# Side-chain swaps in a minibinder against a Winkia PknH-like protein

The starting design was a 68-residue, three-helix minibinder that lay against its target mainly through helices 2 and 3 and the loop between them. The target was a PknH-like extracellular domain-containing protein from Winkia. All structures and binding outcomes here came from computation, not experiment.

Target sequence: MLSTKLRSLGAVGAAATLALSLSACANSSDSADAGGKKDVSAGVQNLTAQQVETAIKNTKVDGKKLNKVVSFKSGDPQVEAAEKKAETLKSVKDLIEPQKCYKLIENGIPHGVEYLVQAQDAPALLVQVVKVKDTNIEDNIDTTLSLSDDCAKITLKSGKHNTTLHNTYKKIDVENANKAIWEINETTQDGQSQSTVMARGANGSMVAVVAGSDADQKDTIIASLKDLLNNLAKQAK

Starting design: MTEYQKLLQEIKEKLKEYKKKNPKSSIEELAKELLKIADESAKKGGYLPIFAYSIEIFLSILVEVEDS

Co-folded model of the target and the binder:
């Protein structure tokens, strides 16, 4: 009864909140030495915010193009808020079980954001591209995959008030991304279930993200990520 | 504004009200209150526990409330 209504309504609204928190940004060292393959990555990661806006506007989500695309840059409050998540996470580290999953979450928080560009009118939860300064963020996807079994269940605990996340992560191969992944995060409480799905593709210091408000949207979200990545590659030519 | 965005804003407002009444609260104390708000909402069938299934949403709420 409530679960169907809550599932539909709650999933749509998470797009604005997820926009900055689901960006993959490594604070790990880079290992940029891929011969000929770097040509696509170098072109894409050097796009301007305006070229990225054009790529997003040409992307279809559920058959519909996106018309309201905004960009934010280093120093803007929205970027500063995204980067503050790492310090906030440190302050709540002890609420996270298993403790090692703090590092998985920390690894996904962007650091050194040059710009981010996002759609405001997507029927999906999130359509976003993030560029970071001089950091290769492709390894974030490998790190997430390496922790996927240990962090398939994450609990946030505060005495009697617990929230448990059930997480699935899977590598995907997509054209125009050096690394790509999808994930599903799910919570069940009182017989109700809520989920999100996200797909990400990374090229050097740039990550493209499409997220949806229900696991049922996985194929649509992956198709939209592929379309977005293709449009980014076209802008780089 | 979607129904989810309205519910999310209500949760943020409740946490901001808590911070106003408890201005010396640490971020950890705000996080514990946020978990309580989510749990109570879910039990009443009112709010979705959406921020509970995404740690990034949880962190985003805390950052916004701390900055407000």
């Amino acid at each position: 009864m409530l679960s169907t209504k809550l599932r539909s309504l709650g999933a749509v609204g998470a797009a604005a909140t997820l926009a900055l928190s689901l960006s993959a940004c490594a604070n790990s060292s880079d290992s940029a030495d891929a011969g000929g393959k770097k040509d696509v990555s170098a072109g894409v990661q050097n796009l301007t915010a305006q070229q990225v806006e054009t790529a997003i506007k040409n992307t279809k989500v559920d058959g519909k193009k996106l018309n309201k695309v905004v960009s934010f840059k280093s120093g803007d409050p929205q970027v500063e808020a995204a980067e503050k998540k790492a310090e906030t996470l440190k302050s709540v580290k002890d609420l996270i079980e298993p403790q090692k999953c703090y590092k998985l979450i920390e690894n996904g928080i962007p650091h050194g954001v040059e710009y981010l560009v996002q759609a405001q009118d997507a029927p999906a939860l999130l359509v976003q591209v993030v560029k970071v300064k001089d950091t290769n963020i492709e390894d974030n996807i490998d790190t997430t995959l390496s922790l996927s079994d240990d962090c398939a269940k994450i609990t946030l605990k505060s005495g009697k008030h617990n929230t448990t996340l059930h997480n699935t992560y899977k590598k995907i191969d997509v054209e125009n991304a050096n690394k790509a992944i999808w994930e599903i995060n799910e919570t069940t409480q009182d017989g109700q279930s809520q989920s999100t799905v996200m797909a990400r593709g990374a090229n050097g210091s740039m990550v493209a993200v499409v997220a949806g408000s229900d696991a049922d949207q996985k194929d649509t979200i992956i198709a939209s990520l592929k379309d977005l990545l293709n449009n980014l590659a076209k802008q780089a030519k | 504004m979607t129904e989810y965005q309205k519910l999310l804003q209500e949760i943020k407002e409740k946490l901001k009200e808590y911070k106003k009444k408890n201005p010396k609260s640490s971020i950890e104390e705000l996080a514990k209150e946020l978990l309580k708000i989510a749990d109570e909402s879910a039990k009443k069938g009112g709010y979705l526990p959406i921020f509970a299934y995404s740690i990034e949403i949880f962190l985003s709420i805390l950052v916004e409330v701390e900055d407000s």

Binder L35, I55 and F58 covered a patch around target I105, L156 and L165, while L59, L62 and V63 rested on the target helix carrying K84, K85 and T88. The binder's loop reached target Q194 and T196. Each candidate was made from, and compared with, the best design so far, called the reference.

## Candidate 1: Y4I+E56P

Binder Y4, in helix 1, lay against target V12, G13 and A14, while E56, in helix 3, grazed target T17 and K85. The pair was predicted to be severely damaging, and no reliable pose emerged. Proline may have disrupted helix 3, but neither swap was tested alone.

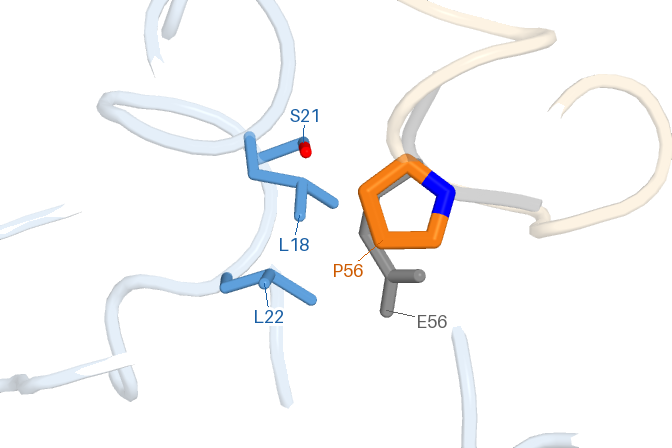
E56P laid onto the earlier pose, with the old side chain gray, the new one orange and target L18, S21 and L22 blue. The close-ups each come from a single predicted structure, whose polar contacts are dashed; the text follows the consensus of the predictions, so the two can differ.

## Candidate 2: L48E

L48, in the binder's loop, touched target Q194. The swap was predicted to be beneficial and became the reference. E48 lay against target Q189 and hydrogen-bonded to it through its own backbone, while binder Y47 gained contact with Q189 and D39 lost its bond there. Glutamate probably suited this polar surface better than leucine.

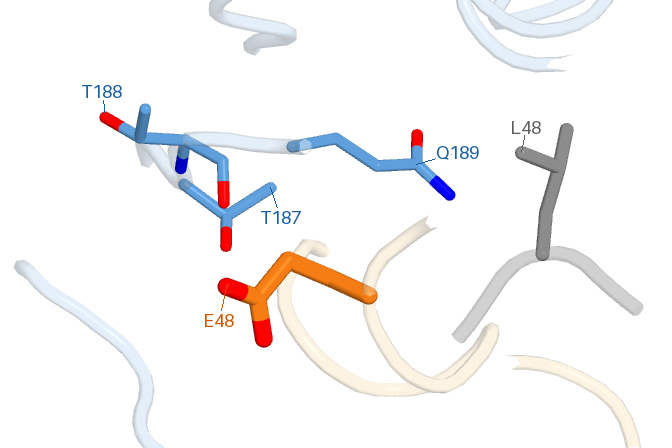
L48E near target T187, T188 and Q189, with the old binder laid onto the new pose.

## Candidate 3: E40R+E48S

Binder E40, in helix 2, brushed target H161, and E48 held target Q189. The candidate came out far behind in the prediction. Neither new residue kept a stable contact, and the binder shifted. Losing the loop's hold may have contributed, although the charge reversal could also have mattered.

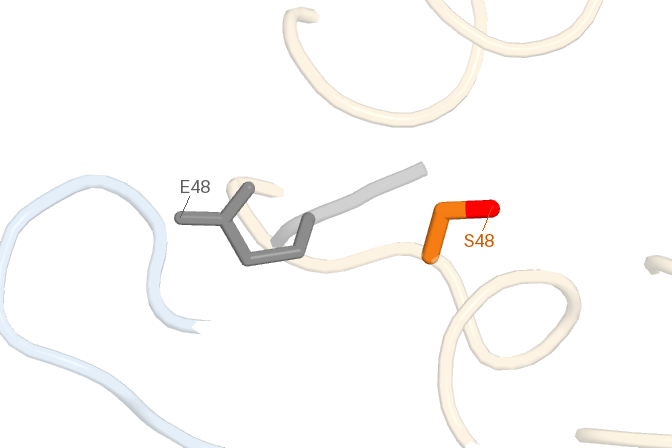
E48S, with the old binder laid onto the new pose and no target residue close enough to draw.

## Candidate 4: L59F

Binder L59, in helix 3, nestled among target K85, T88, L89 and I109. Phenylalanine was predicted to weaken binding greatly. The binder could not be placed reliably, perhaps because the rigid ring was too large for the site.

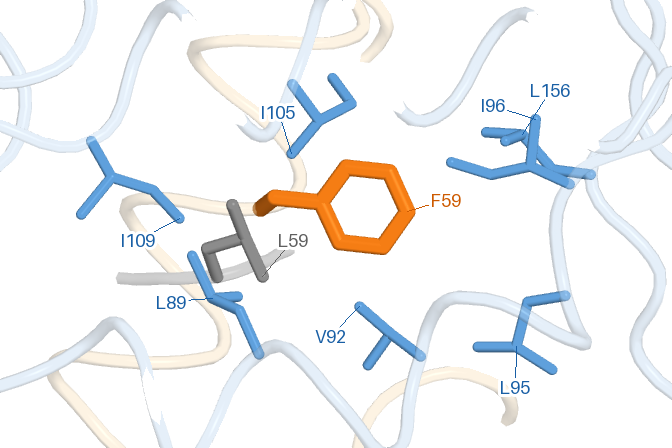
L59F among target L89, V92, I105 and I109.

## Candidate 5: K32E+Y53Q

Binder K32, in helix 2, touched target L95 and S158. Loop residue Y53 met target T187 and Q194, and its backbone bonded to T196. Together the swaps were predicted to be highly deleterious, leaving no trustworthy pose. The reversed charge, the lost aromatic surface or both could have been responsible.

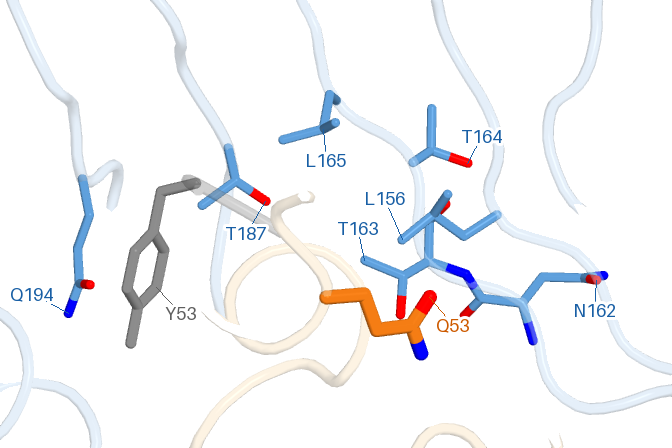
Y53Q laid onto the earlier pose, near target T163, L165, T187 and Q194.

## Candidate 6: E66L

E66, near the end of binder helix 3, had no lasting target contact. Leucine came out far behind in the prediction, with no dependable placement. The contacts did not explain this.

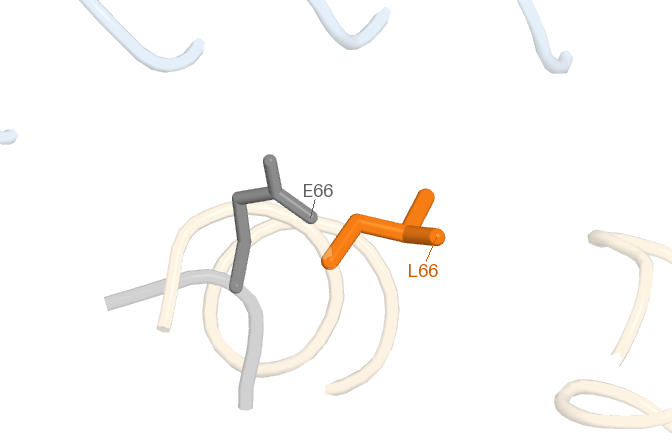
E66L, with no target residue near enough to draw.

## Candidate 7: I55M

Binder I55, in helix 3, sat against target I105 and L156. The swap was predicted to be very damaging, and the pose became uncertain. Methionine is also hydrophobic, so the patch may have depended on isoleucine's compact, branched shape.

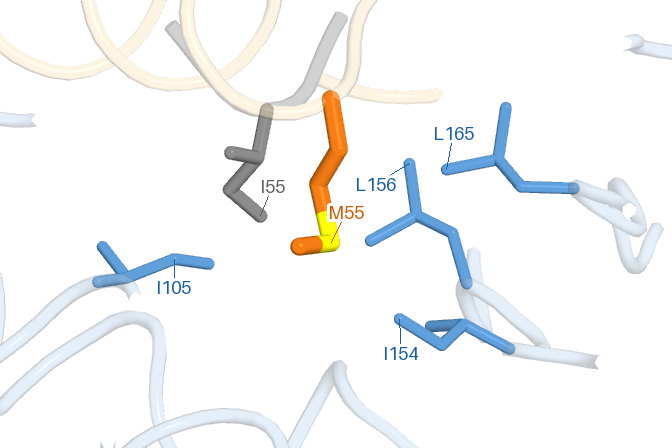
I55M beside target I105, I154, L156 and L165.

## Candidate 8: E3K+E48L

Binder E3, in helix 1, touched target K5, while E48 engaged target Q189. This pair was predicted to weaken binding. Binder K3 made no stable contact, and L48 met target Q192, S193 and Q194 without the Q189 bond. That agreed with the earlier preference for glutamate at 48, though repulsion between the lysines may have added to the loss.

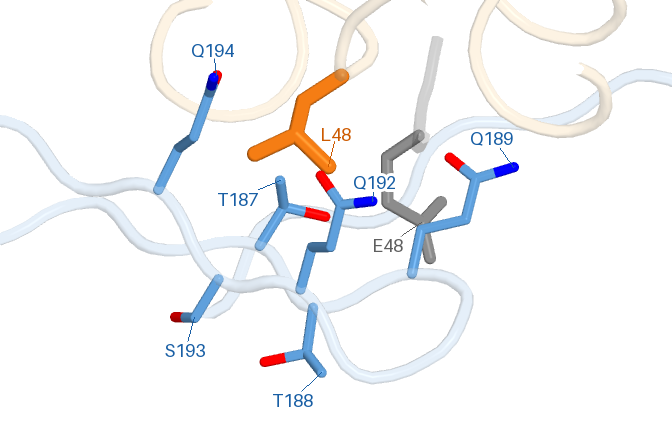
E48L near target Q189, Q192, S193 and Q194.

## Candidate 9: I50P+S60D

Binder loop residue I50 had no persistent contact in the reference, and S60, in helix 3, hydrogen-bonded to target K85. The combination was predicted to be advantageous, and both swaps entered the reference. D60 formed a salt bridge with K85, P50 stayed unengaged, and binder E48 gained target T187. Charge pairing was a plausible reason, but proline might also have stiffened the loop.

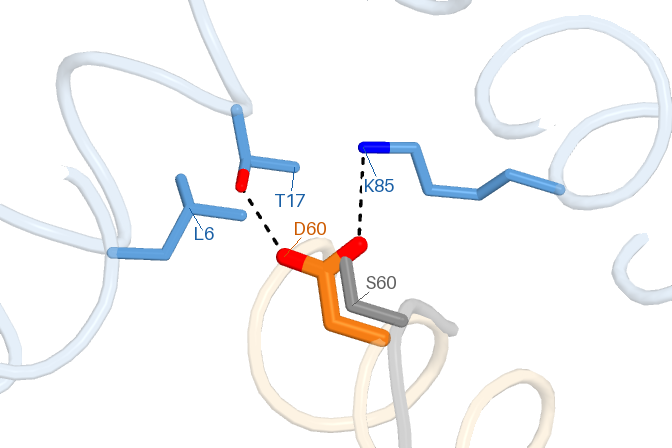
S60D with target L6, T17 and K85.

## Candidate 10: G45K+E56D

G45, at the end of binder helix 2, lacked a stable contact, while E56 touched target T17 and K85. The candidate came out ahead in the prediction and became the reference. Binder D56 hydrogen-bonded to target S21, and K45 found no partner. The shorter acid may have fitted better, although its effect could not be separated from the lysine's.

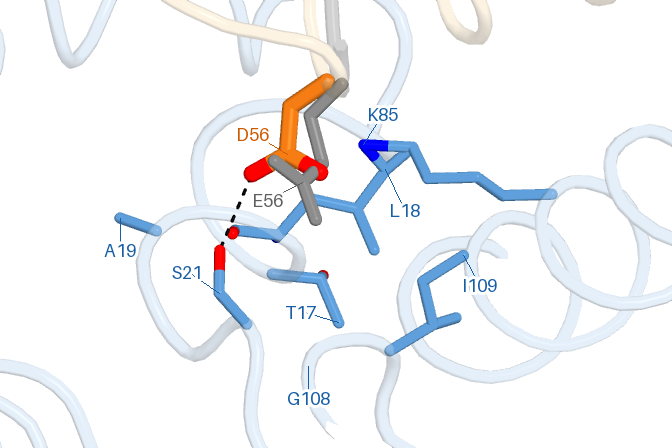
E56D near target T17, S21 and K85.

## Candidate 11: L35H

Binder L35, in helix 2, lay along target L156, K157 and S158. Histidine was predicted to be strongly deleterious. It kept L156 and S158, but the binder moved, and its A31 and K32 lost their contacts. A polar ring probably matched target L156 less well than leucine had.

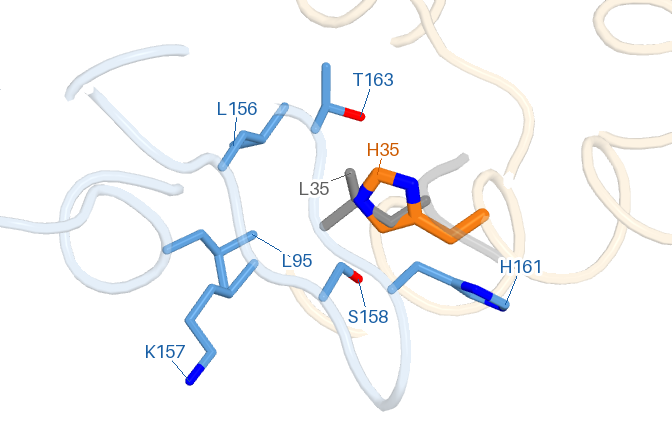
L35H beside target L95, L156, K157 and S158.

## Candidate 12: K36N

Binder K36, in helix 2, rested against target H161. The swap was predicted to weaken binding sharply. N36 bonded to target S158 and touched K160, but the pose changed and binder L35 and Y53 lost contacts. The new hydrogen bond apparently could not repay the disturbed packing.

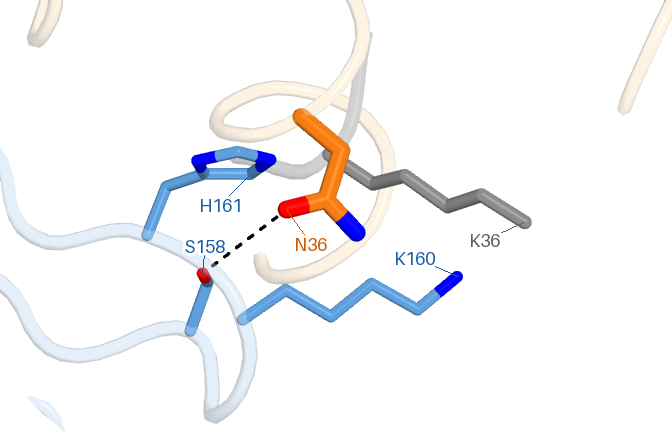
K36N with target S158, K160 and H161.

## Candidate 13: K32Y

Binder K32 spanned target L95 and S158. Tyrosine came out far behind in the prediction. It kept both partners, but binder I27 traded target S91 for T88, and binder L35 and Y53 lost target K157 and E186, respectively. Added bulk or lost charge may have mattered, but these modest changes hardly explained so large a drop.

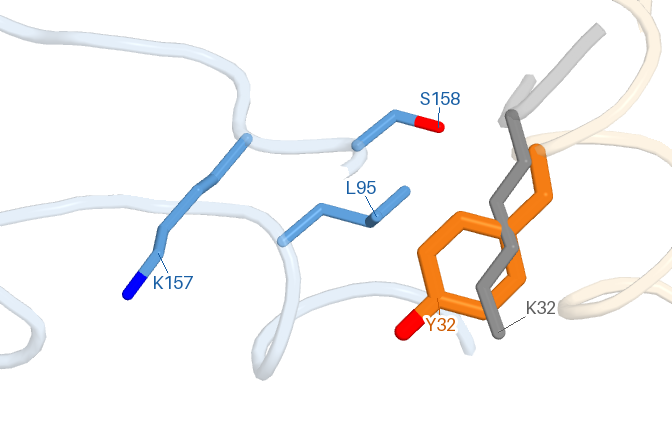
K32Y near target L95, K157 and S158.

## Candidate 14: E48S

Binder E48 touched target T187 and bonded through its backbone to Q189. Serine alone was predicted to be deleterious. It only skimmed target Q189 and Q192. Since serine and leucine both lacked the backbone bond, glutamate's side chain probably helped position the loop, and polarity alone seemed insufficient.

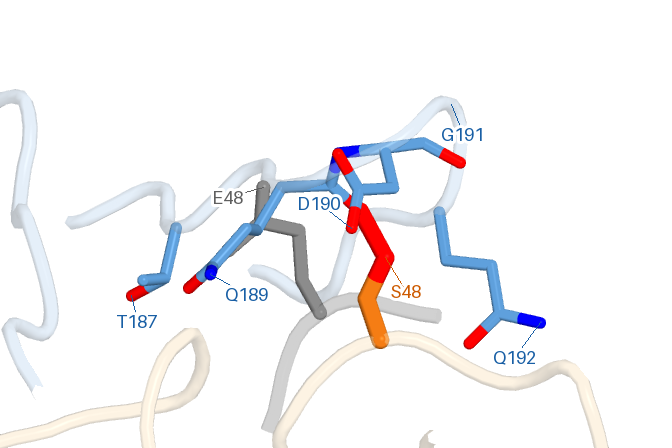
E48S near target T187, Q189 and Q192.

## Candidate 15: L59D

Binder L59 contacted target K85, T88 and L89. Aspartate was predicted to be severely damaging, and no credible pose remained. Burying a charge probably cost more than nearby K85 could return. Taken with phenylalanine, this suggested a site sensitive to both shape and hydrophobicity.

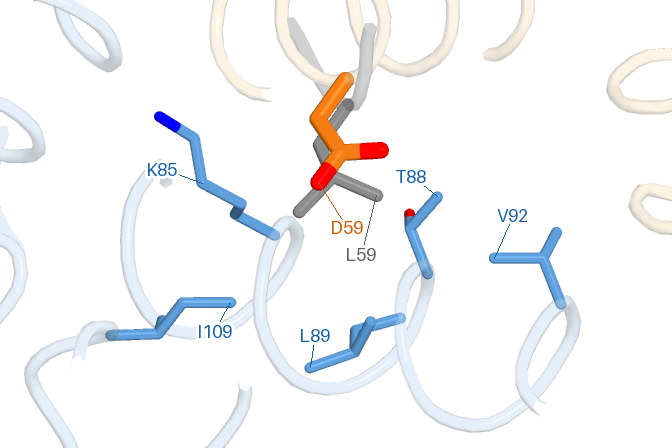
L59D laid onto the earlier pose, among target K85, T88, L89, V92 and I109.

## Candidate 16: E28Q+Y47L

Binder E28, in helix 2, sat near the like-charged target D94, and loop residue Y47 leaned on target Q189. The pair came out behind in the prediction. Q28 bonded to the backbone of target S91, and L47's backbone bonded to Q189, but binder Y53 lost its bond to target T196. That loss, or the missing ring, may have outweighed any relief of repulsion.

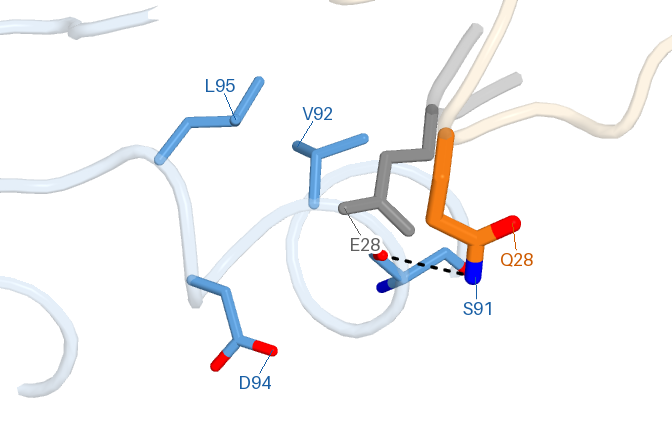
E28Q beside target S91, V92, D94 and L95.

## Candidate 17: F51W+S54N

In the binder's loop, F51 touched target T163, and S54 grazed target L165 and T196. The swaps were predicted to be neutral, and the reference stood. W51 added a hydrogen bond to T163 and N54 stayed marginal, while binder D56 lost its bond to target S21. Gains and losses may have cancelled.

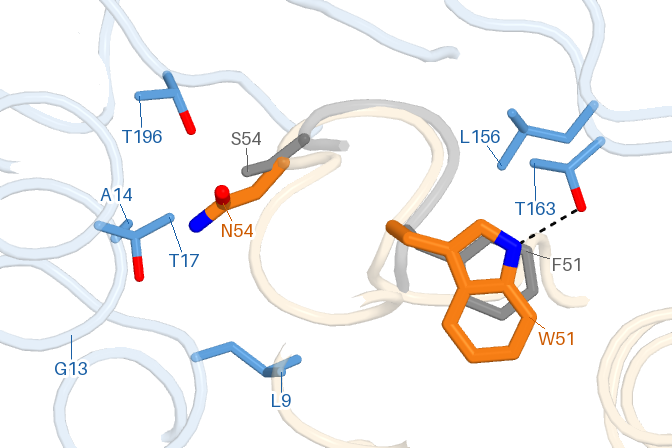
F51W+S54N near target L156, T163 and T196.

## The final design

The best design was candidate 10, carrying G45K+L48E+I50P+E56D+S60D. It came out far ahead of the start in the prediction, with a confidently modelled interface.

Final sequence: MTEYQKLLQEIKEKLKEYKKKNPKSSIEELAKELLKIADESAKKKGYEPPFAYSIDIFLDILVEVEDS

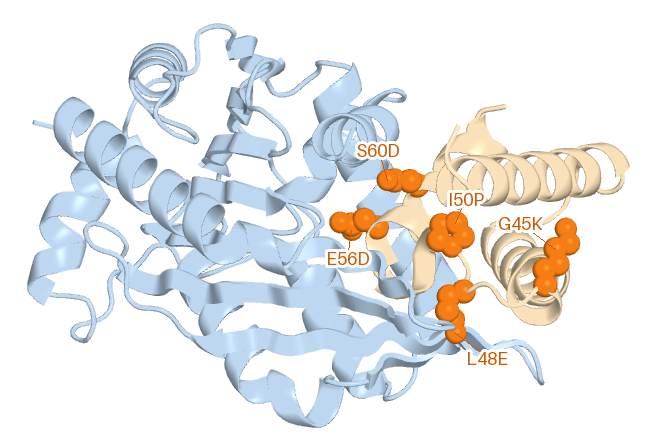
The final complex, with the target pale blue, the binder pale orange and side chains that differ from the start as orange spheres.

## What the predictions favored

The predictions favored aliphatic side chains of the original shape at the heart of the interface: binder L35 against target L156, I55 against target I105 and L156, and L59 against target T88 and L89. Every replacement tried there was heavily penalized, even the hydrophobic ones. Lysines were preferred at binder 32 and 36, lying along target L95, S158 and H161.

The predicted gains lay around this core. The clearest was glutamate at binder 48, beside target T187 and Q189. Aspartates at 56 and 60, facing target S21 and K85, also belonged to favored designs, though each arrived with a second swap. The loop tolerated F51W+S54N, whereas pairs removing binder Y47 or Y53 fell behind.

The predictions argued against reshaping the core, putting leucine or serine at 48 and, less certainly, placing proline in helix 3. They also cautioned against judging by local contacts alone: K36N gained a hydrogen bond and E66L replaced a residue with no stable target contact, yet both came out far behind.